Interviewer: The target is a Micrococcaceae transcriptional regulator with an XRE-family HTH domain: MGDIIAFQPKRLNSEPPLRNVFGSILKETRQKRGERLVEVAQRAAISTQYLSEIERGRKDASSEVFASVARALDMTMFDLTSQAARQLYTTQQSVSGPVCLAA

The starting nanobody, numbered sequentially along its chain, is: EVQLVESGGGVVQPGGSLRLSCAASGSISGINSMAWYRQAPGKQRELVALISRSGRTRSADSVKGRFTISRVNAKDTVYLQMNSLRPEDTALYYCYMLPFSGFGLTDYWGQGTLVTVSS

The predicted pose of the binder on its target:
């Protein structure tokens, strides 16, 4: 198994959009708590549809909206941002590791 | 490694009461939610009750008004007070804890404590 003989390309940051990362964390937390979208949306004072779009990364929400959803899930913004940082770190490691996979 | 240790299971007559307790054997940073699940022979594991860090609770319809979940916020301890027990409550009861996402979303499960309701 040989490596690609490549130019040293500019390192590209292939991070997913923050809305995707935050949305997935909020969705996973809601699902592991066994809560329905309508329940969390009511506590966060947003529509069920808007929460669904946030969870799927289809909307950039303000920090205040993310904080309201996190609070509805008993998370601080520190909890949310810490998990996001871990996911971005893991994704960055995966991208860096397998780019020229010769294993 | 952190283990969840359940206690309080046993044999009881219909109409009786039991109190289950569960504690972590080590440190878990930040617990978002704690819960009890049960699995009867030949059935899937089902949620019995869950309590969030804020104290909000959820319960299965089959146990509402009979079972009460509670937690001690200063300790990683959760309780299930089971009243008016029925034969259909016979099951292996599992403790569950969900830590805050900042430490990974690793679910913690106990090994289970047996509750038998029979006359």
């Amino acid at each position: 198994m040989g490596d690609i003989i490549a130019f040293q390309p500019k390192r590209l940051n292939s991070e997913p959009p923050l809305r995707n990362v935050f949305g997935s964390i909020l969705k996973e937390t809601r699902q592991k708590r066994g809560e329905r979208l309508v329940e969390v949306a009511q506590r966060a004072a947003i529509s069920t549809q808007y929460l669904s779009e946030i969870e799927r990364g289809r909307k950039d929400a303000s920090s205040e909206v993310f904080a309201s959803v996190a609070r509805a899930l008993d998370m601080t913004m520190f909890d949310l941002t810490s998990q996001a940082a871990r996911q971005l770190y893991t994704t960055q490691q995966s991208v860096s590791g397998p780019v020229c996979l010769a294993a | 490694e952190v283990q969840l240790v359940e206690s309080g299971g046993g044999v009881v007559q219909p109409g009786g009461s039991l109190r289950l307790s569960c504690a972590a054997s080590g440190s878990i940073s930040g617990i978002n939610s704690m819960a009890w699940y049960r699995q009867a022979p030949g059935k899937q594991r089902e949620l019995v009750a869950l309590i969030s860090r804020s104290g909000r609770t959820r319960s299965a319809d089959s146990v509402k008004g009979r079972f009460t979940i509670s937690r001690v916020n200063a300790k990683d301890t959760v309780y299930l007070q089971m009243n008016s027990l029925r034969p259909e409550d016979t099951a292996l009861y599992y403790c569950y804890m969900l830590p805050f996402s900042g430490f990974g979303l690793t679910d913690y499960w106990g090994q289970g404590t047996l509750v038998t309701v029979s006359s």

Designer: Nothing here is measured; all structures and effects on binding are computed predictions.

Interviewer: What does S to N at position 101, in the nanobody's CDR3, do?

Designer: It is predicted to be harmless, but brings no gain. Serine has no stable partner, and asparagine only grazes target Q83. The baseline keeps serine.

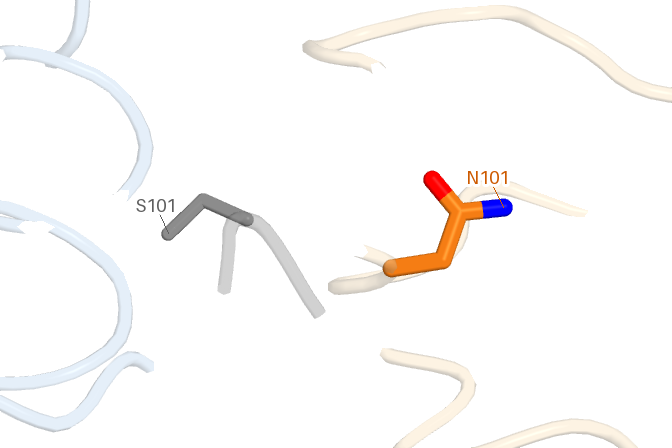
S to N at position 101, with the old side chain gray and the new one orange; target residues, blue in other close-ups, are too distant to appear. The close-ups each come from a single predicted structure, whose polar contacts are dashed; some don't hold up in repeat predictions, and the text doesn't count them.

Interviewer: How about N to K at position 32 in CDR1, with R to A at 56 in CDR2?

Designer: That is a predicted loss, so neither stays. Binder N32 hydrogen-bonds to target R33 and the backbone of L73 and D74, while binder R56 forms a salt bridge with D74. The variant has no reliable pose, and either mutation could be responsible.

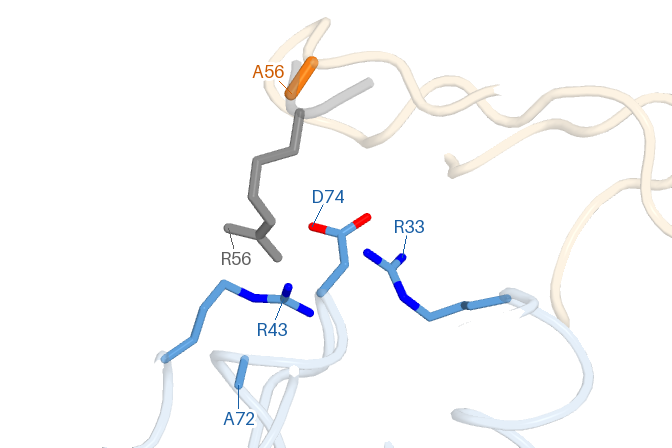
R to A at position 56, with target R33, R43, A72 and D74.

Interviewer: And L to E at position 98, in CDR3?

Designer: The modelled interaction gets much weaker, and leucine stays. It rests against target K32. Glutamate might seem a natural partner for lysine, but this spot probably needs nonpolar contact with the lysine's hydrocarbon stem. Where glutamate would sit is uncertain.

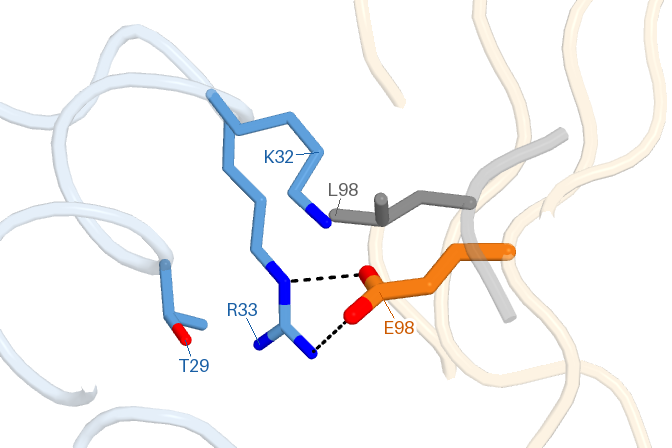
L to E at position 98, with target T29, K32 and R33.

Interviewer: What about N to I at position 32?

Designer: It is expected to hurt and is dropped. The new pose is unclear, but isoleucine's side chain cannot make the amide's hydrogen bonds, which likely explains the loss.

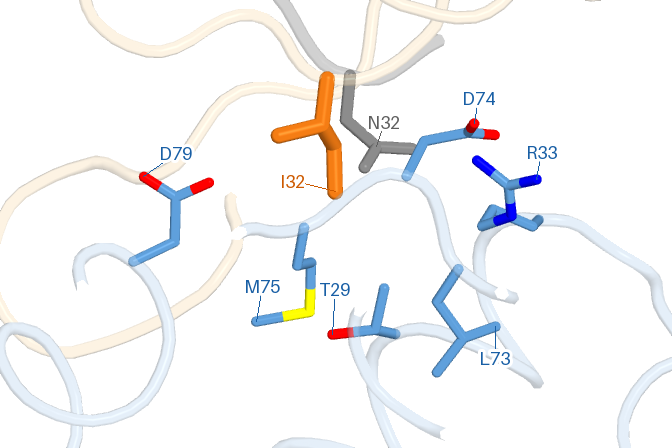
N to I at position 32, with target R33, L73 and D74 among its neighbours.

Interviewer: Suppose N to G at position 32 comes with two CDR3 mutations, Y to F at 96 and G to P at 104?

Designer: The predicted loss is large, so the baseline stands. Binder Y96 only brushes target K32, as binder G104 does target Q83 and R86. Glycine removes the amide and proline may constrain CDR3, but the variant cannot be placed reliably, nor the effects separated.

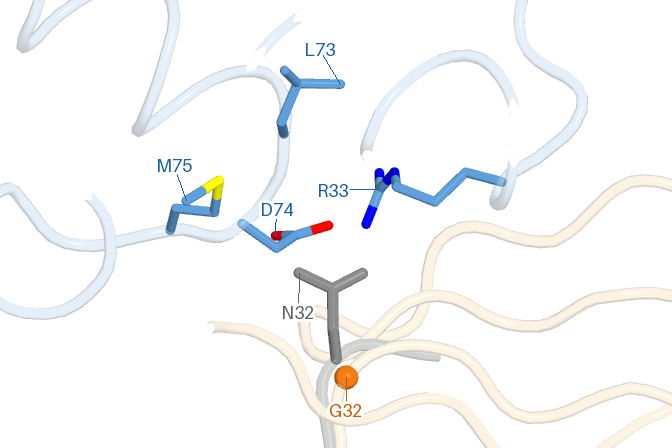
N to G at position 32, with target R33, L73, D74 and M75.

Interviewer: What of S to R at position 33, in CDR1, with F to H at 100, in CDR3?

Designer: The pair is predicted to be very harmful and is discarded. Binder S33 hydrogen-bonds to target R33, and binder F100 lies against target D79. The new contacts are unresolved, though an arginine facing another could bring crowding and repulsion.

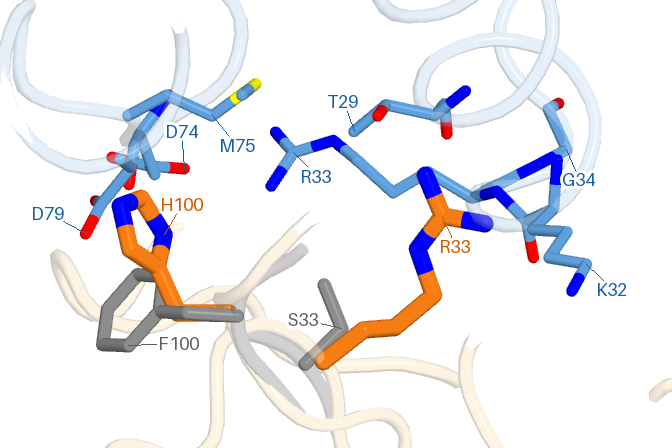
S to R at position 33 and F to H at 100, with target residues including R33, M75 and D79.

Interviewer: And F to R at position 100 alone?

Designer: A large predicted loss, so phenylalanine remains. Despite the nearby acid, target D79, no dependable pose emerges. The ring's packing probably matters more than a possible charge pair.

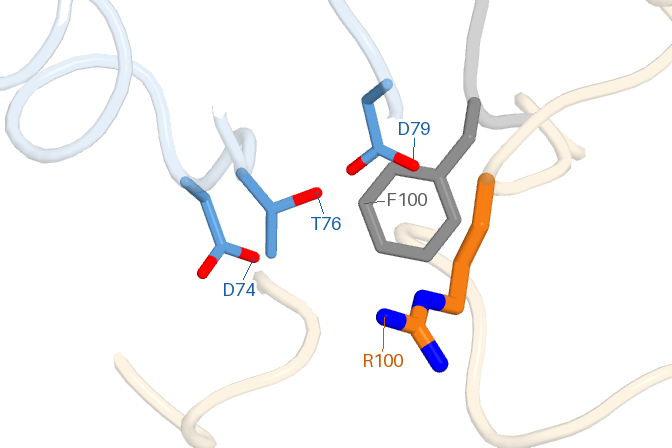
F to R at position 100, with target D74, T76 and D79.

Interviewer: What happens with G to N at position 30, in CDR1?

Designer: The modelled interaction gets stronger, and this becomes the baseline. Glycine has no lasting contact, whereas asparagine hydrogen-bonds to target D79, plausibly because its amide can reach and donate to the carboxylate. Binder L105 also gains packing against target T29 and K32.

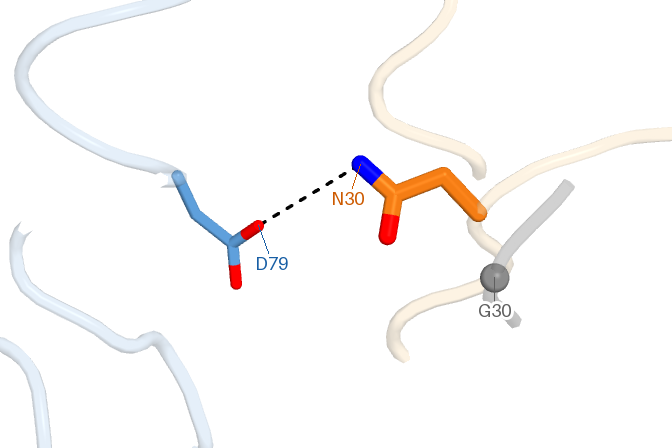
G to N at position 30, with target D79.

Interviewer: How does N to Y at position 32 fare with S to E at 52, in CDR2?

Designer: They are expected to hurt badly, and neither is kept. Binder N32 has its usual hydrogen bonds in the baseline, while S52 just skims target D74. Without a trustworthy pose, I can only infer that tyrosine crowds the site or glutamate repels D74.

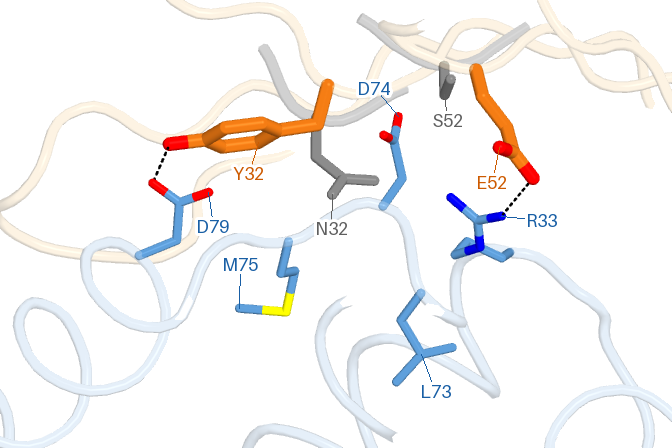
N to Y at position 32 and S to E at 52, with target residues including R33, L73 and D74.

Interviewer: Take Y to D at position 96, L to Q at 98 and S to K at 101.

Designer: Together they give a large predicted loss and are set aside. Binder Y96 and S101 make only glancing contacts, so losing L98's nonpolar contact with target K32 is a plausible cause. This round cannot isolate it, and the new arrangement is uncertain.

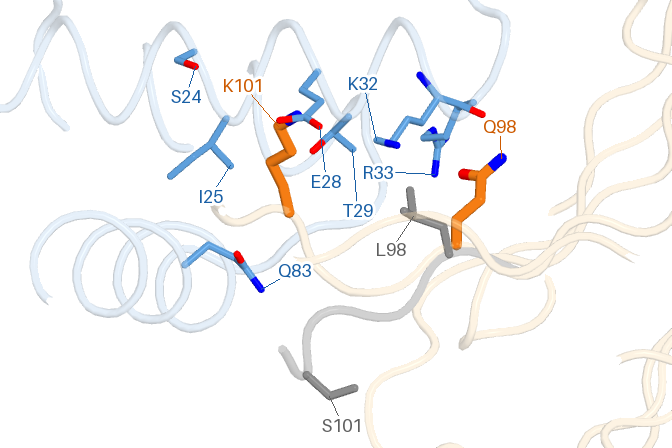
S to K at position 101 and L to Q at 98, with target residues including E28, K32 and Q83.

Interviewer: What about R to L at position 58, in CDR2?

Designer: It is predicted to be harmful, so arginine stays. Arginine lies against target E35 and pairs with E39; leucine merely brushes target G34. The pose shifts, adding CDR3 contacts but breaking hydrogen bonds from binder N30 to target D79 and from binder N32 to target R33 and L73. The charge pair may help orient the nanobody.

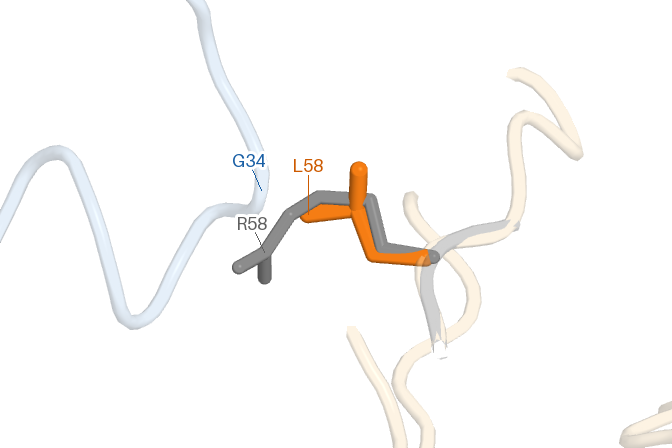
R to L at position 58, with target G34.

Interviewer: What comes of N to P at position 32, S to A at 52 and, in CDR3, G to T at 102?

Designer: The modelled interaction gets far weaker, and none is retained. Binder S52 only grazes target D74, as binder G102 does target Q83 and R86. Proline cannot supply N32's hydrogen bonds, which makes it a suspect, but the pose is unresolved and any of the three could contribute.

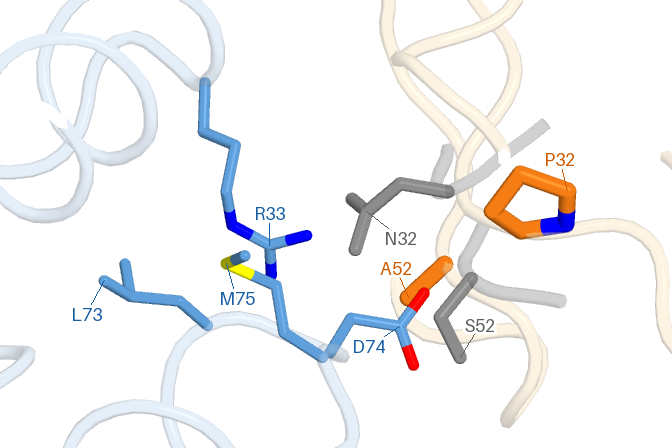
N to P at position 32 and S to A at 52, with target R33, L73, D74 and M75.

Interviewer: And T to I at position 57, in CDR2, with F to L at 103, in CDR3?

Designer: That is a predicted gain, and both enter the baseline. Neither residue at 57 contacts the target steadily, and position 103 loses a faint touch on target T90. Binder L105 trades packing against target T29 and K32 for I25. These contacts don't explain the gain.

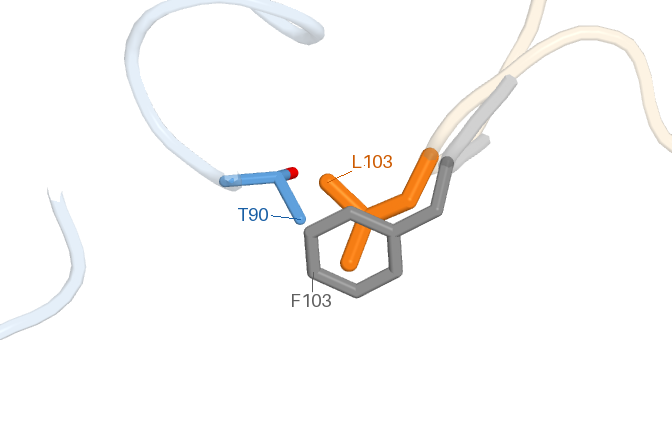
F to L at position 103, with target T90.

Interviewer: How about G to D at position 102, G to T at 104 and D to E at 107, all in CDR3?

Designer: They are predicted to be very harmful, leaving the baseline as it is. Position 102 keeps its backbone hydrogen bond to target R86, and 104 still makes only light contact. Binder D107 has a salt bridge with target K32, whereas the longer glutamate merely rests against it. Losing that bridge, or the glycines' flexibility, may be the cost.

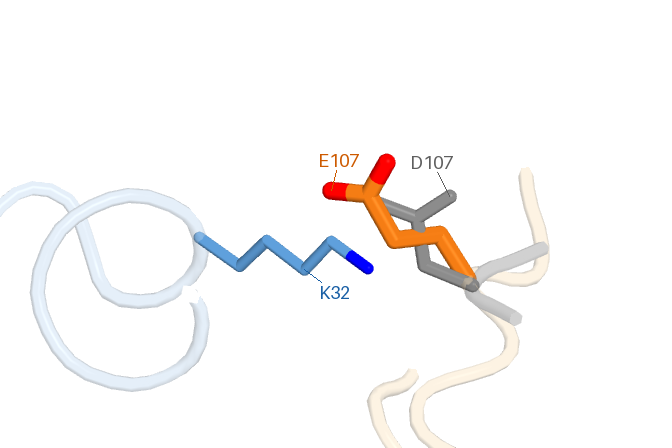
D to E at position 107, with target K32.

Interviewer: Consider S to A at position 52, F to Y at 100 and L to N at 105.

Designer: The combination is expected to hurt and is dropped. Alanine loses serine's hydrogen bond to target D74. Tyrosine stays against target D79 but exchanges T29 and M75 for Q83. Binder L105 lies along target I25, E28 and Q83, while asparagine finds no stable partner, and binder G102 loses its bond to target R86. Several of these changes may share the blame.

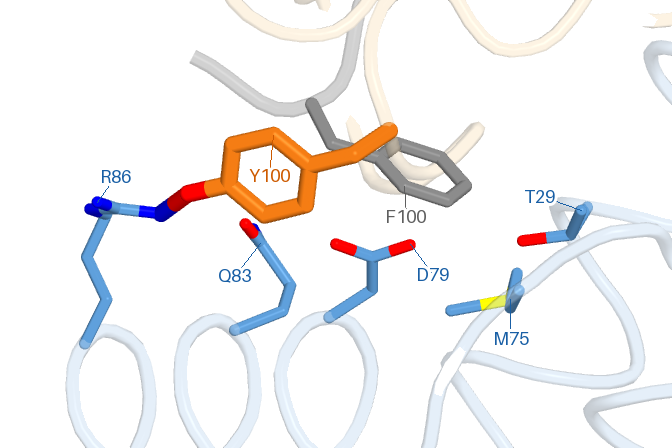
F to Y at position 100, with target T29, M75, D79, Q83 and R86.

Interviewer: What about S to R at position 54, in CDR2, with L to F at 103 and G to R at 104?

Designer: The set is predicted to be helpful and becomes the baseline. At 54, a hydrogen bond to target D74 becomes a salt bridge. The restored phenylalanine lies against target R86 and Y89, while binder R104 only skims target Q83 and Q87. Binder G102 gains a backbone hydrogen bond to Q83, though binder R53 loses its links to target D74 and D79, and binder L105 leaves target I25. The new charge pair and ring packing plausibly outweigh those losses, but no mutation can be credited alone.

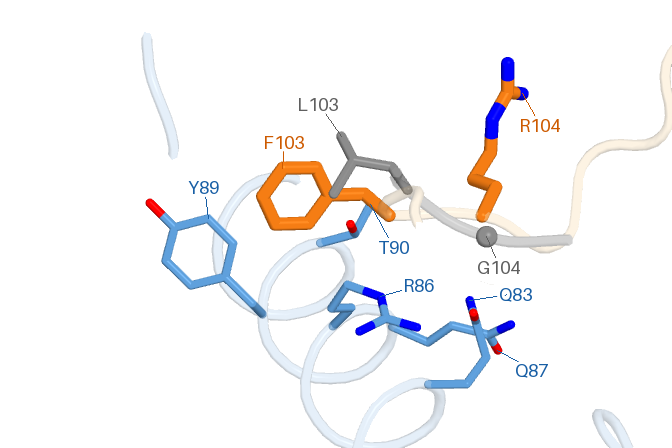
L to F at position 103 and G to R at 104, with target Q83, R86, Q87, Y89 and T90.

Interviewer: And N to D at position 32?

Designer: A large predicted loss follows, and asparagine stays. Aspartate is almost the same size, but its carboxylate cannot donate hydrogen bonds, which the backbone of target L73 and D74 probably requires. The variant's placement is uncertain.

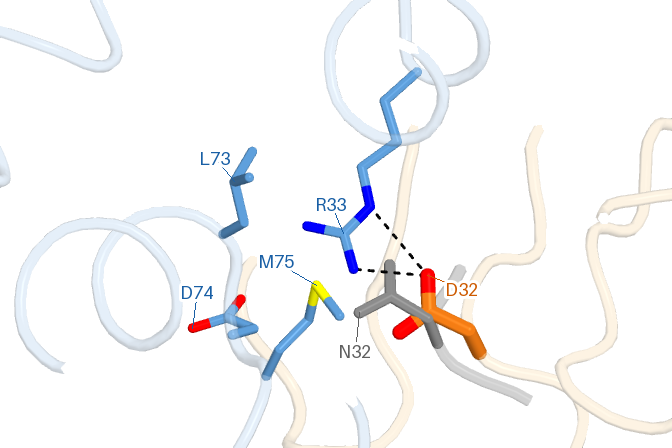
N to D at position 32, with target R33, L73, D74 and M75.

Interviewer: Which design comes out best overall?

Designer: The one carrying G to N at position 30, S to R at 54, T to I at 57 and G to R at 104, a large predicted gain over the start: EVQLVESGGGVVQPGGSLRLSCAASGSISNINSMAWYRQAPGKQRELVALISRRGRIRSADSVKGRFTISRVNAKDTVYLQMNSLRPEDTALYYCYMLPFSGFRLTDYWGQGTLVTVSS

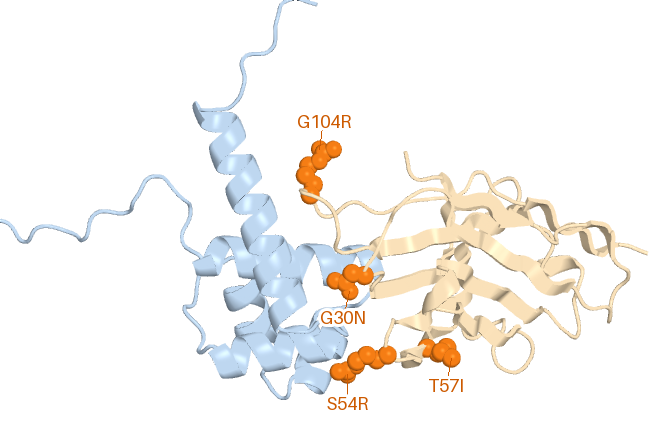
The whole final complex, with the target pale blue, the binder pale orange and side chains that differ from the start as orange spheres.

Interviewer: So what does this target want from a binder?

Designer: In CDR1, the predictions favor small, neutral hydrogen-bonding side chains: N30 for target D79, S33 for target R33, and especially N32 for R33 and the backbone of L73 and D74. In CDR2 they favor serine at 52 and arginines at 54 and 56 around target D74, with arginine at 58 near target E35 and E39. In CDR3 they favor nonpolar packing from L98, F100 and L105, and a short acid at 107 for target K32. F103 packs well in the best design, though its own contribution is unclear, like those of I57 and R104.

They argue against replacing N32, removing the arginine at 58, or putting a charge at 98 or 100 simply because an opposite charge lies nearby.